Designing an antibody Fv against an FCP1 homology domain

A tyrosine at the end of a short helix marks this site on the target, an FCP1 homology domain-containing protein. Both chains of the starting antibody touch it, and around it lie other tyrosines, an isoleucine and several basic residues.

Target sequence: MMLAISSLPHTWILDLDGTLVEHNGYKIYGKDRVLPGIKKFFEQIPSADYVLILTARKEQYKAETEMFLEENGLRFDKILYDMPVGERILINDRKPSGLEMGISINKTRDARCDLFINIEKNL

Starting design: VH: EVQLVQSGAEVKKPGASVKVSCKASGYEDDDSIDHWVRQAPGQGLEWIGYIIEDDEDPTYRRKFQGRVTMTADTSTSTVYMELSSLRSEDTAVYYCARRELFTPGKQYWGQGTLVTVSS VL: DVQVTQSPSSLSASVGDRVTITCRSSQSILLSNGYKLLSWYLHKPGKAPQLLIYEVSKRESGVPDRFSGSGSGTDFTLTISSLQPEDFATYYCQQRDPLFFTFGQGTKVEIK

Here is the predicted structure of the unmutated complex.
Amino acid sequence: MMLAISSLPHTWILDLDGTLVEHNGYKIYGKDRVLPGIKKFFEQIPSADYVLILTARKEQYKAETEMFLEENGLRFDKILYDMPVGERILINDRKPSGLEMGISINKTRDARCDLFINIEKNL
Amino acid sequence: EVQLVQSGAEVKKPGASVKVSCKASGYEDDDSIDHWVRQAPGQGLEWIGYIIEDDEDPTYRRKFQGRVTMTADTSTSTVYMELSSLRSEDTAVYYCARRELFTPGKQYWGQGTLVTVSS
Amino acid sequence: DVQVTQSPSSLSASVGDRVTITCRSSQSILLSNGYKLLSWYLHKPGKAPQLLIYEVSKRESGVPDRFSGSGSGTDFTLTISSLQPEDFATYYCQQRDPLFFTFGQGTKVEIK
Repeated sequence: MMLAISSLPHTWILDLDGTLVEHNGYKIYGKDRVLPGIKKFFEQIPSADYVLILTARKEQYKAETEMFLEENGLRFDKILYDMPVGERILINDRKPSGLEMGISINKTRDARCDLFINIEKNL
Repeated sequence: EVQLVQSGAEVKKPGASVKVSCKASGYEDDDSIDHWVRQAPGQGLEWIGYIIEDDEDPTYRRKFQGRVTMTADTSTSTVYMELSSLRSEDTAVYYCARRELFTPGKQYWGQGTLVTVSS
Repeated sequence: DVQVTQSPSSLSASVGDRVTITCRSSQSILLSNGYKLLSWYLHKPGKAPQLLIYEVSKRESGVPDRFSGSGSGTDFTLTISSLQPEDFATYYCQQRDPLFFTFGQGTKVEIK
């Protein structure tokens, strides 16, 4: 899947379990595992972009969670723990140019990540 | 130390249902995951499924899909496995088991519950 | 469903013998990212199963070093280097499949 986005700096809002790592692997198998294609997706994120992770994981699991992400090259600027388990609802304006500032992608749980980023100057 | 205590033995008729409980005591995490495993007489171990207590998101082995229901009561630290439409081949000792978080090897097991299905 | 077959189904051995049990899967369980999904359990009548080996070759805490696991792909082995009286039991391999976990049929180790 090709994701076309502007050349402006971006905020990436990412889920953790089932999206970046195997859903509840730390409970089921006693450790996390990075899902296929996630490392390649992270390599495409511009270094100036902000990476926010939202997780229902408890803050008491911070040390193990962040150590795993760092060991696997999954950079983040902030992780918010103890998030409610329900929907994550993004509301954003549209620029006068028509640029959609809110982008939502629903990835299948535990599936390979096939997202490819295309930076388009005309957006 | 976590201890898992299961409900007592059950005798059921074919076509009935059974509900086995597994109560955790000692130190415990609210994010626990509980597996269920059984052993019929003269047979090997058979995995049935698991439930994650916080979101009550059970996963069942395909063989049991439609006959098994796993639920949790976080207020009592108790997990339940209900098996319906019982047959004689469902006669077995049923175990609950729990894995310690972030620890691939550490497990706790219940003492087992004998379920006998007889005419 | 992934099928898991142990060999032998039973064996007789004496204290001090070296015992080898094999486990074969119908599908490779080593995923492309190298995750090892095979465990070995000991089970005695009237007791809960006991984890011996996880991730193919790692011993659980408190498990004696006479127990070792090895293998890759579809073929895995549990070895007991010098059988002790407490080791007479039924042994199971377990591996992840598309439905998460599958046990082998078991290998009963009996006193000769």

All structures and outcomes here are computed predictions about the interface, not measurements. Binder residues carry H: (heavy chain) or L: (light chain), and target residues have no prefix. Numbering is sequential along each chain rather than by an antibody scheme.

At the start, our tyrosine, Y29, meets CDR-H3, CDR-L1 and CDR-L3. CDR-H3 also lies against Y26 and Y61, while binder carboxylates pair with K27, K31, K58 and R109. Each trial mutates the template, the best design so far, and is compared with it. Only mutations from a variant that ranks better are carried forward.

Trial 1. Q: H:P104 in CDR-H3 rests on G30 and K31, while L:R96 in CDR-L3 salt-bridges E22 and hydrogen-bonds to Y29. What do H:P104D and L:R96P do? A: The variant ranks worse. It cannot be placed reliably on the target, so its contacts are unknown. Proline may distort CDR-L3, though neither mutation is tested alone.

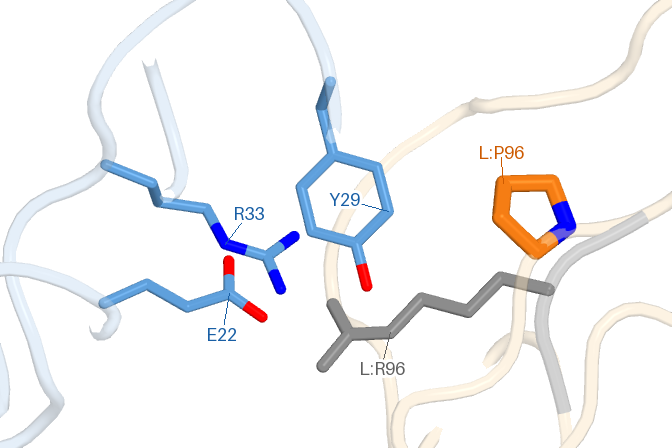
L:R96P near E22, Y29 and R33, with the old side chain gray, the new one orange and target residues blue. Each close-up shows one of several predicted models, with close polar atoms joined by dashes; the text counts only contacts that most of the models share.

Trial 2. Q: H:F102 in CDR-H3 lies against Y26, Y61 and E64, and its backbone bonds to that of Y26. L:Y35 in CDR-L1 touches Y29, K31 and R33. How do H:F102H and L:Y35Q fare? A: Far worse, with no dependable pose. Both replacements are smaller and more polar, so lost aromatic packing is a plausible cause.

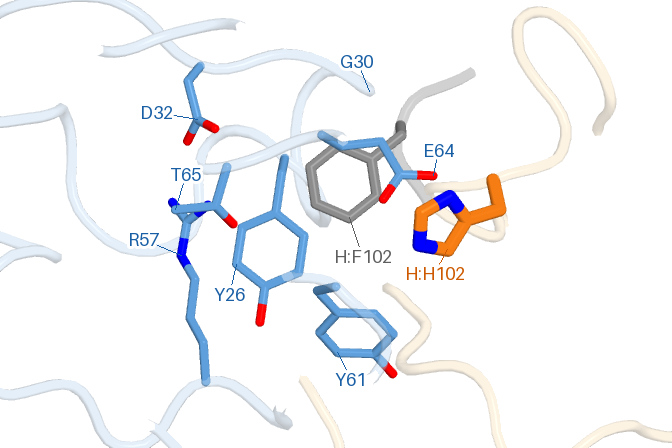
H:F102H among Y26, Y61 and E64.

Trial 3. Q: In CDR-L3, L:R96 engages E22 and Y29, while L:L99 has no lasting contact. What if they trade residues, through L:R96L and L:L99R? A: This ranks better and becomes the template. L:L96 only grazes Y29, but L:R99 salt-bridges both E22 and D110, bonds to the backbone of target H23, and reaches Y29 with a backbone hydrogen bond. L:Y35 also gains a bond to the D32 backbone. The positive charge seems better placed where it can meet two acids.

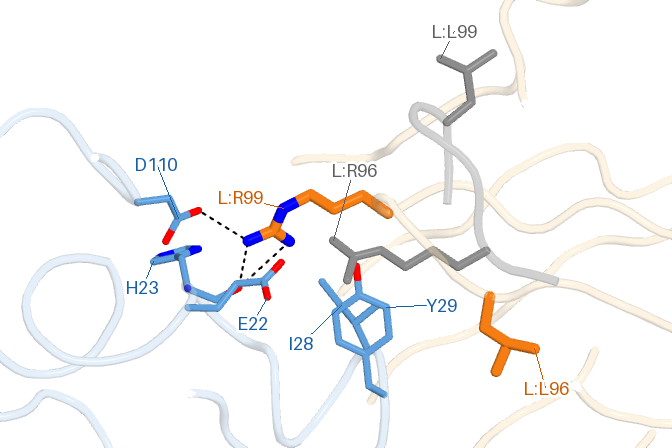
L:L99R and L:R96L with E22, Y29 and D110.

Trial 4. Q: H:Y50 in CDR-H2 starts out against I28, and H:F102 against Y26 and Y61. What follows from H:Y50D and H:F102G? A: The design ranks far worse, and its placement is uncertain. Removing two rings probably costs nonpolar contact, and glycine may also loosen CDR-H3.

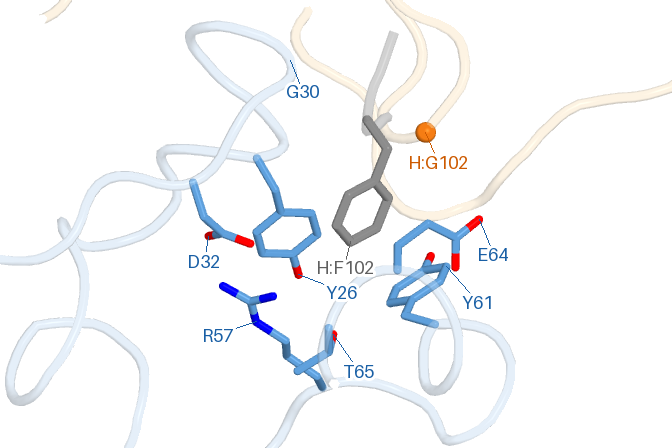
H:F102G beside Y26, Y61 and E64.

Trial 5. Q: H:L101 in CDR-H3 touches Y26, K27 and Y61, next to H:F102. L:Y35 lies along K31 to R33, and L:L96 brushes Y29. What about H:L101T, H:F102R, L:Y35P and L:L96F together? A: They rank far worse, leaving no trustworthy pose. Four mutations cannot be separated, but losing H:F102 is a feature shared with trials 2 and 4.

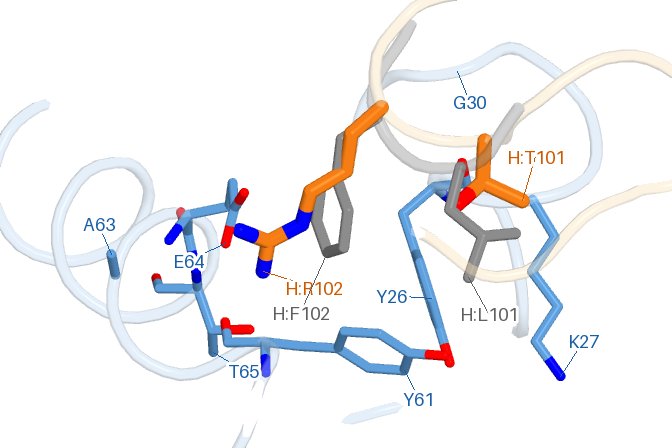
H:F102R and H:L101T near Y26, K27, Y61 and E64.

Trial 6. Q: H:D30 in CDR-H1 grazes K58, and L:L31 in CDR-L1 touches R33. In CDR-H3, H:R99 contacts Y29 and bonds to the I28 backbone, while H:T103 pairs backbones with G30. Where do H:D30L, H:R99N, H:T103S and L:L31F lead? A: To a design that ranks better, so all four are kept. H:N99 bonds to the backbones of both K27 and I28, and H:S103 retains the G30 bond. H:L30 and L:F31 make no steady contact. Elsewhere, H:D29 settles against K58 and L:P98 against Y29, while H:Y50 and H:I52 lose their packing. The short amide may suit the helix end better than arginine, though its share is not isolated.

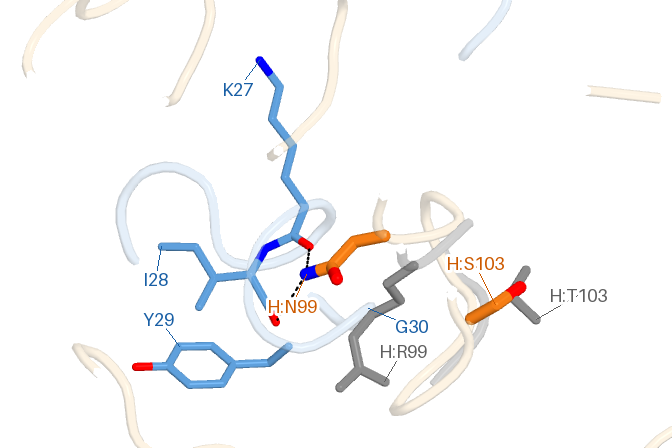
H:R99N and H:T103S along K27, I28, Y29 and G30.

Trial 7. Q: H:I33 in CDR-H1 touches K27 and I28, H:F102 meets Y26 and Y61, and L:L96 and L:P98 contact Y29. What comes of H:I33M, H:F102Y, L:L96V and L:P98G? A: The ranking is far worse, and no reliable pose emerges. The added hydroxyl may fit poorly, or glycine may relax CDR-L3, but there are no contacts to decide the matter.

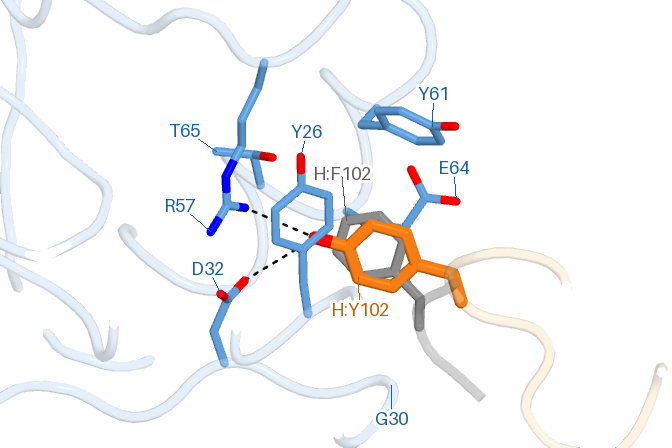
H:F102Y with Y26, Y61 and E64.

Trial 8. Q: In CDR-H1, H:D29 salt-bridges K58 and H:S32 brushes K27. H:L101 touches Y26, K27 and Y61, and L:L37 in CDR-L1 meets Y29. How do H:D29F, H:S32N, H:L101Q and L:L37M rank? A: Far worse, without a settled pose. Giving up a salt bridge and putting a polar amide against two tyrosine rings could both contribute.

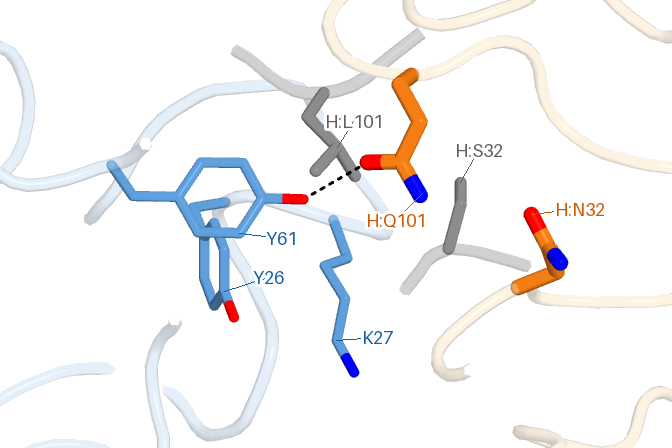
H:L101Q and H:S32N near Y26, K27 and Y61.

Trial 9. Q: H:D31 in CDR-H1 salt-bridges K27, touches K58 and hydrogen-bonds to Y61. H:P104 rests on G30 and K31. What happens with H:D31M and H:P104Y? A: The pair ranks far worse. H:M31 finds no stable partner, and H:Y104 only skims Y29 and G30. CDR-H2 regains packing, but H:N99 loses its K27 bond. Methionine presumably cannot replace a carboxylate between two lysines, although the lost proline may matter too.

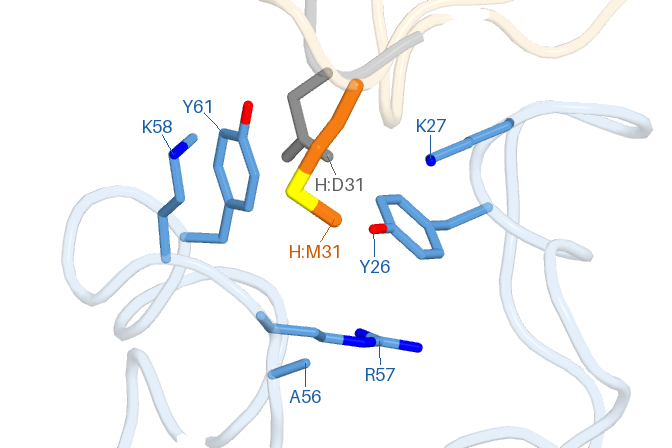
H:D31M among K27, K58 and Y61.

Trial 10. Q: H:D29 pairs with K58, H:P104 sits on G30 and K31, and L:E55 in CDR-L2 salt-bridges K31. What is the effect of H:D29Q, H:P104V and L:E55D? A: The result ranks far worse. L:D55 keeps the salt bridge, but H:Q29 leaves K58, H:V104 scarcely reaches Y29 and G30, and H:N99 releases K27. The contacts point toward the heavy-chain mutations without clearing L:E55D.

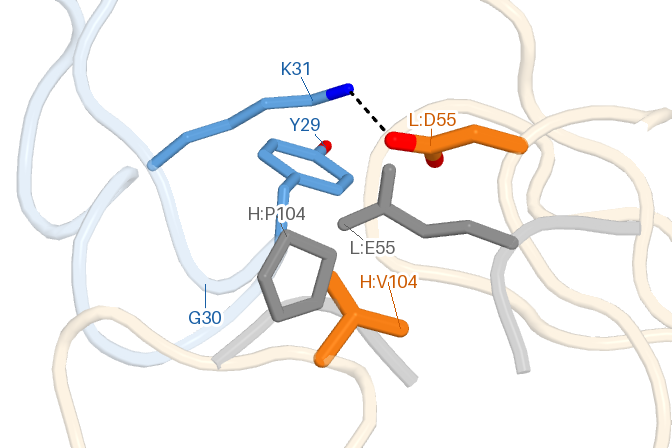
H:P104V and L:E55D by Y29, G30 and K31.

Trial 11. Q: H:D55 in CDR-H2 has no steady partner, H:L101 touches Y26, K27 and Y61, and H:S103 pairs backbones with G30. How do H:D55G, H:L101F and H:S103G compare with the template? A: They rank worse. H:F101 touches the same three residues, but the pose shifts, H:G103 loses the G30 bond, and the H:D31 salt bridge moves from K27 to K58. The bulkier ring or the more flexible backbone may drive the shift.

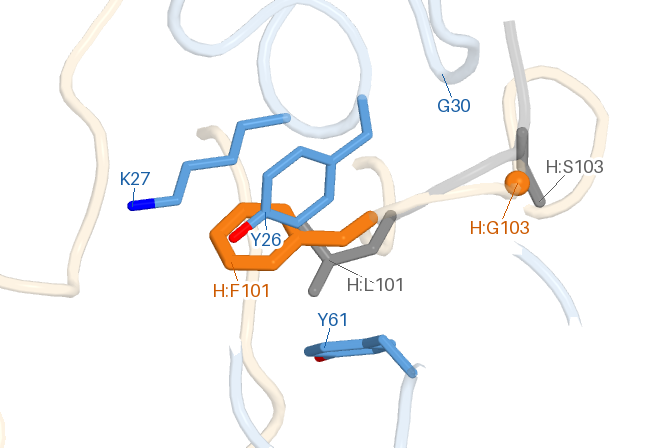
H:L101F and H:S103G with Y26, K27, G30 and Y61.

Trial 12. Q: H:E28 in CDR-H1 makes no lasting contact, and L:P98 lies against Y29. What do H:E28D and L:P98D bring? A: A far worse ranking. H:D28 stays free, while L:D98 sits near the like-charged E22, and CDR-H3 loses hydrogen bonds to the backbones of Y26, K27 and G30. Repulsion from E22, perhaps with the loss of proline's rigidity, probably unsettles the interface.

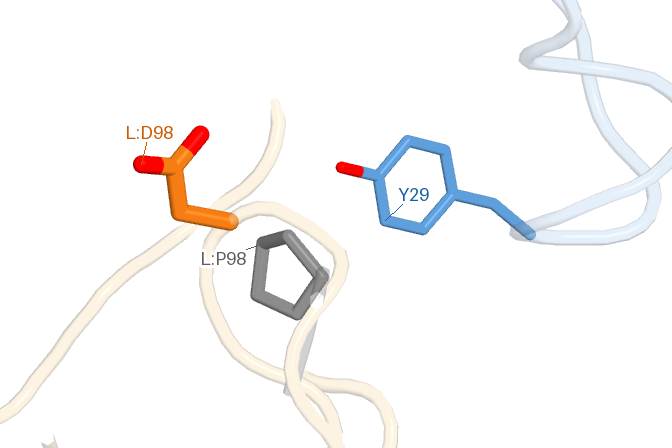
L:P98D beside Y29.

Trial 13. Q: H:D29 salt-bridges K58, H:I33 touches K27 and I28, and H:D54 in CDR-H2 salt-bridges K27. What about H:D29P, H:I33F and H:D54S? A: This variant ranks worse. H:P29 merely brushes Q60, H:F33 keeps the same neighbors, and H:S54 holds K27 by a hydrogen bond. Two lost charge pairs may be responsible, or the larger ring may crowd the helix, where H:N99 loses its K27 bond.

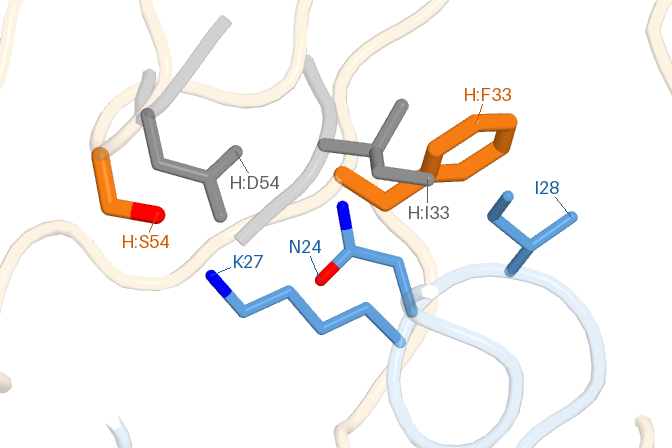
H:I33F and H:D54S near N24, K27 and I28.

Trial 14. Q: H:F102 contacts Y26, Y61 and E64. L:Y35 now touches Y29 and K31 and hydrogen-bonds to E22 and the K31 backbone. How do H:F102I and L:Y35F fare? A: They rank far worse, and the binder has no convincing placement. A branched side chain may be a poor substitute for a flat ring, but the missing hydroxyl of L:Y35 could also count.

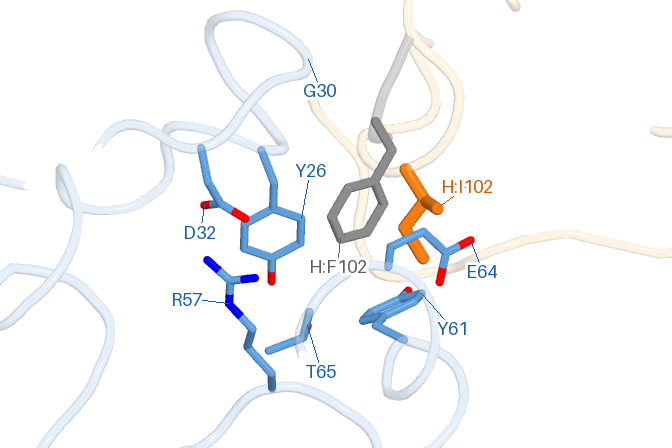
H:F102I among Y26, Y61 and E64.

Trial 15. Q: H:E28 has no steady contact, H:I33 touches K27 and I28, and H:L101 touches Y26, K27 and Y61. What follows from H:E28D, H:I33S and H:L101A? A: The design ranks better and takes over as the template. H:D28 remains free, H:S33 bonds to the K27 backbone, and H:A101 still meets Y26 and Y61. H:D31 moves its salt bridge from K27 to K58 and adds a backbone bond to Y61, while H:D54 loses its bridge to K27. Smaller side chains plausibly let CDR-H1 sit closer.

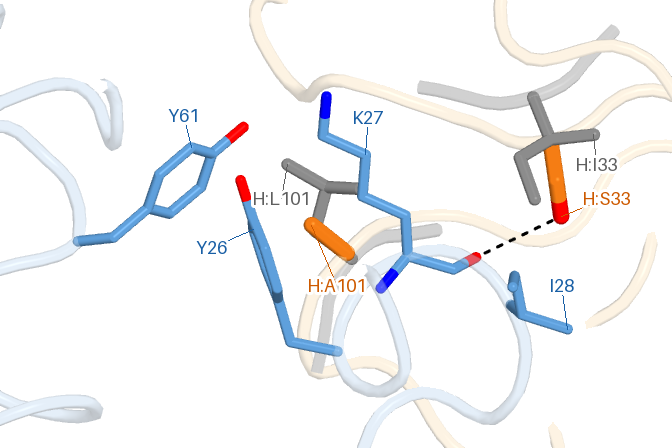
H:L101A and H:I33S with Y26, K27, I28 and Y61.

Trial 16. Q: H:D31 now touches K27, salt-bridges K58 and bonds to Y61 through side chain and backbone. L:E55 lies against K31 and pairs with its charge. Where do H:D31Y and L:E55D land? A: Far worse than the template. H:Y31 retains only the backbone bond to Y61. L:D55 still bridges K31, but L:R99 loses D110. As in trial 9, removing the H:D31 carboxylate is a likely cause, though it is never removed alone.

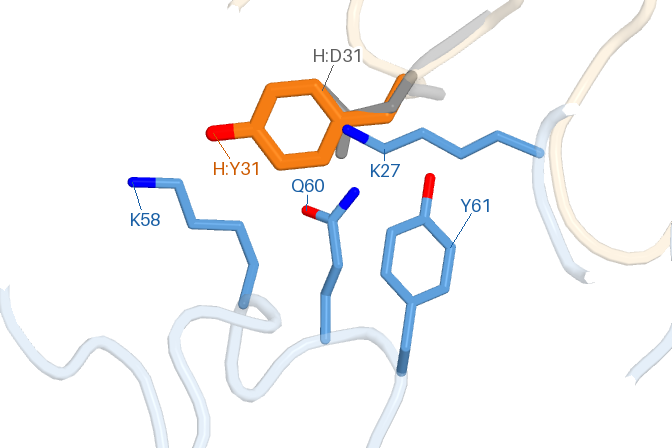
H:D31Y near K27, K58, Q60 and Y61.

Trial 17. Q: H:E100 in CDR-H3 grazes Y26, K27 and G30, and H:P104 rests on G30 and K31. L:F31 now touches R33, and L:L96 touches Y29. What do H:E100R, H:P104E, L:F31L and L:L96G do? A: The ranking is about the same, so the template stays. H:R100 remains marginal, while H:E104 keeps the packing and adds a salt bridge to K31. L:L31 and L:G96 lose contact, although L:Y35 and L:R99 pick up Y29. Gains and losses may cancel.

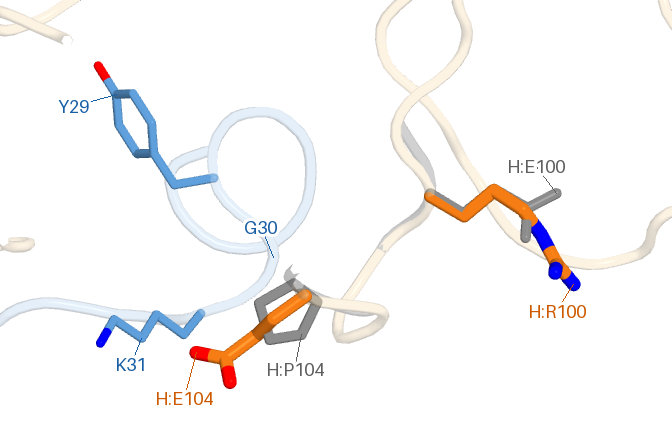
H:P104E and H:E100R by Y29, G30 and K31.

The best design is that of trial 15, which ranks far better than the start and has a moderately confident predicted interface. It carries L:R96L and L:L99R from trial 3; H:D30L, H:R99N, H:T103S and L:L31F from trial 6; and H:E28D, H:I33S and H:L101A from trial 15.

Final design: VH: EVQLVQSGAEVKKPGASVKVSCKASGYDDLDSSDHWVRQAPGQGLEWIGYIIEDDEDPTYRRKFQGRVTMTADTSTSTVYMELSSLRSEDTAVYYCARNEAFSPGKQYWGQGTLVTVSS VL: DVQVTQSPSSLSASVGDRVTITCRSSQSILFSNGYKLLSWYLHKPGKAPQLLIYEVSKRESGVPDRFSGSGSGTDFTLTISSLQPEDFATYYCQQLDPRFFTFGQGTKVEIK

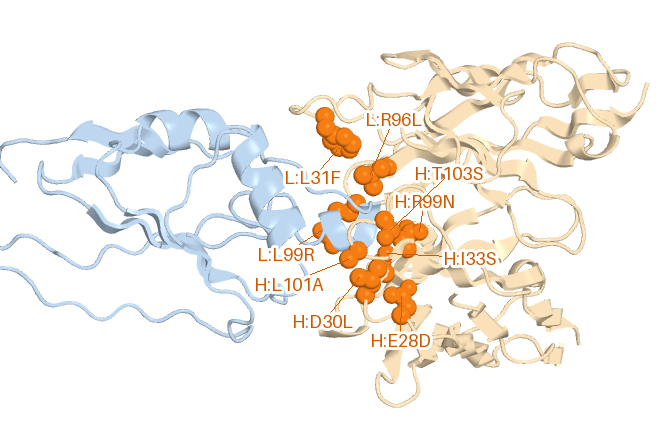
The final complex, with the target pale blue, the binder pale orange and side chains that differ from the start as orange spheres.

So what does this target want from a binder? Every trial combines mutations, so the preferences at single positions are inferences. Against Y26 and Y61, the predictions favor phenylalanine at H:102, since every variant replacing it ranks far worse, even with tyrosine. Next to it they favor a small nonpolar residue, as in H:A101. Along the helix they favor short polar side chains, H:S33 and H:N99, which bond to the backbone of K27 and I28.

The predictions also favor matched charges: H:D31 at K58 and Y61, L:E55 at K31, and L:R99 toward D110 and E22. Around Y29, the best design supplies a nonpolar lining of L:L37, L:L96, L:P98 and L:F101, although L:L96 appears dispensable. At H:104, proline or glutamate preserves contact with G30 and K31.

The predictions disfavor variants that replace H:D31 or L:Y35, put an acid at L:98 near E22, enlarge H:33 or H:101, or place tyrosine or valine at H:104.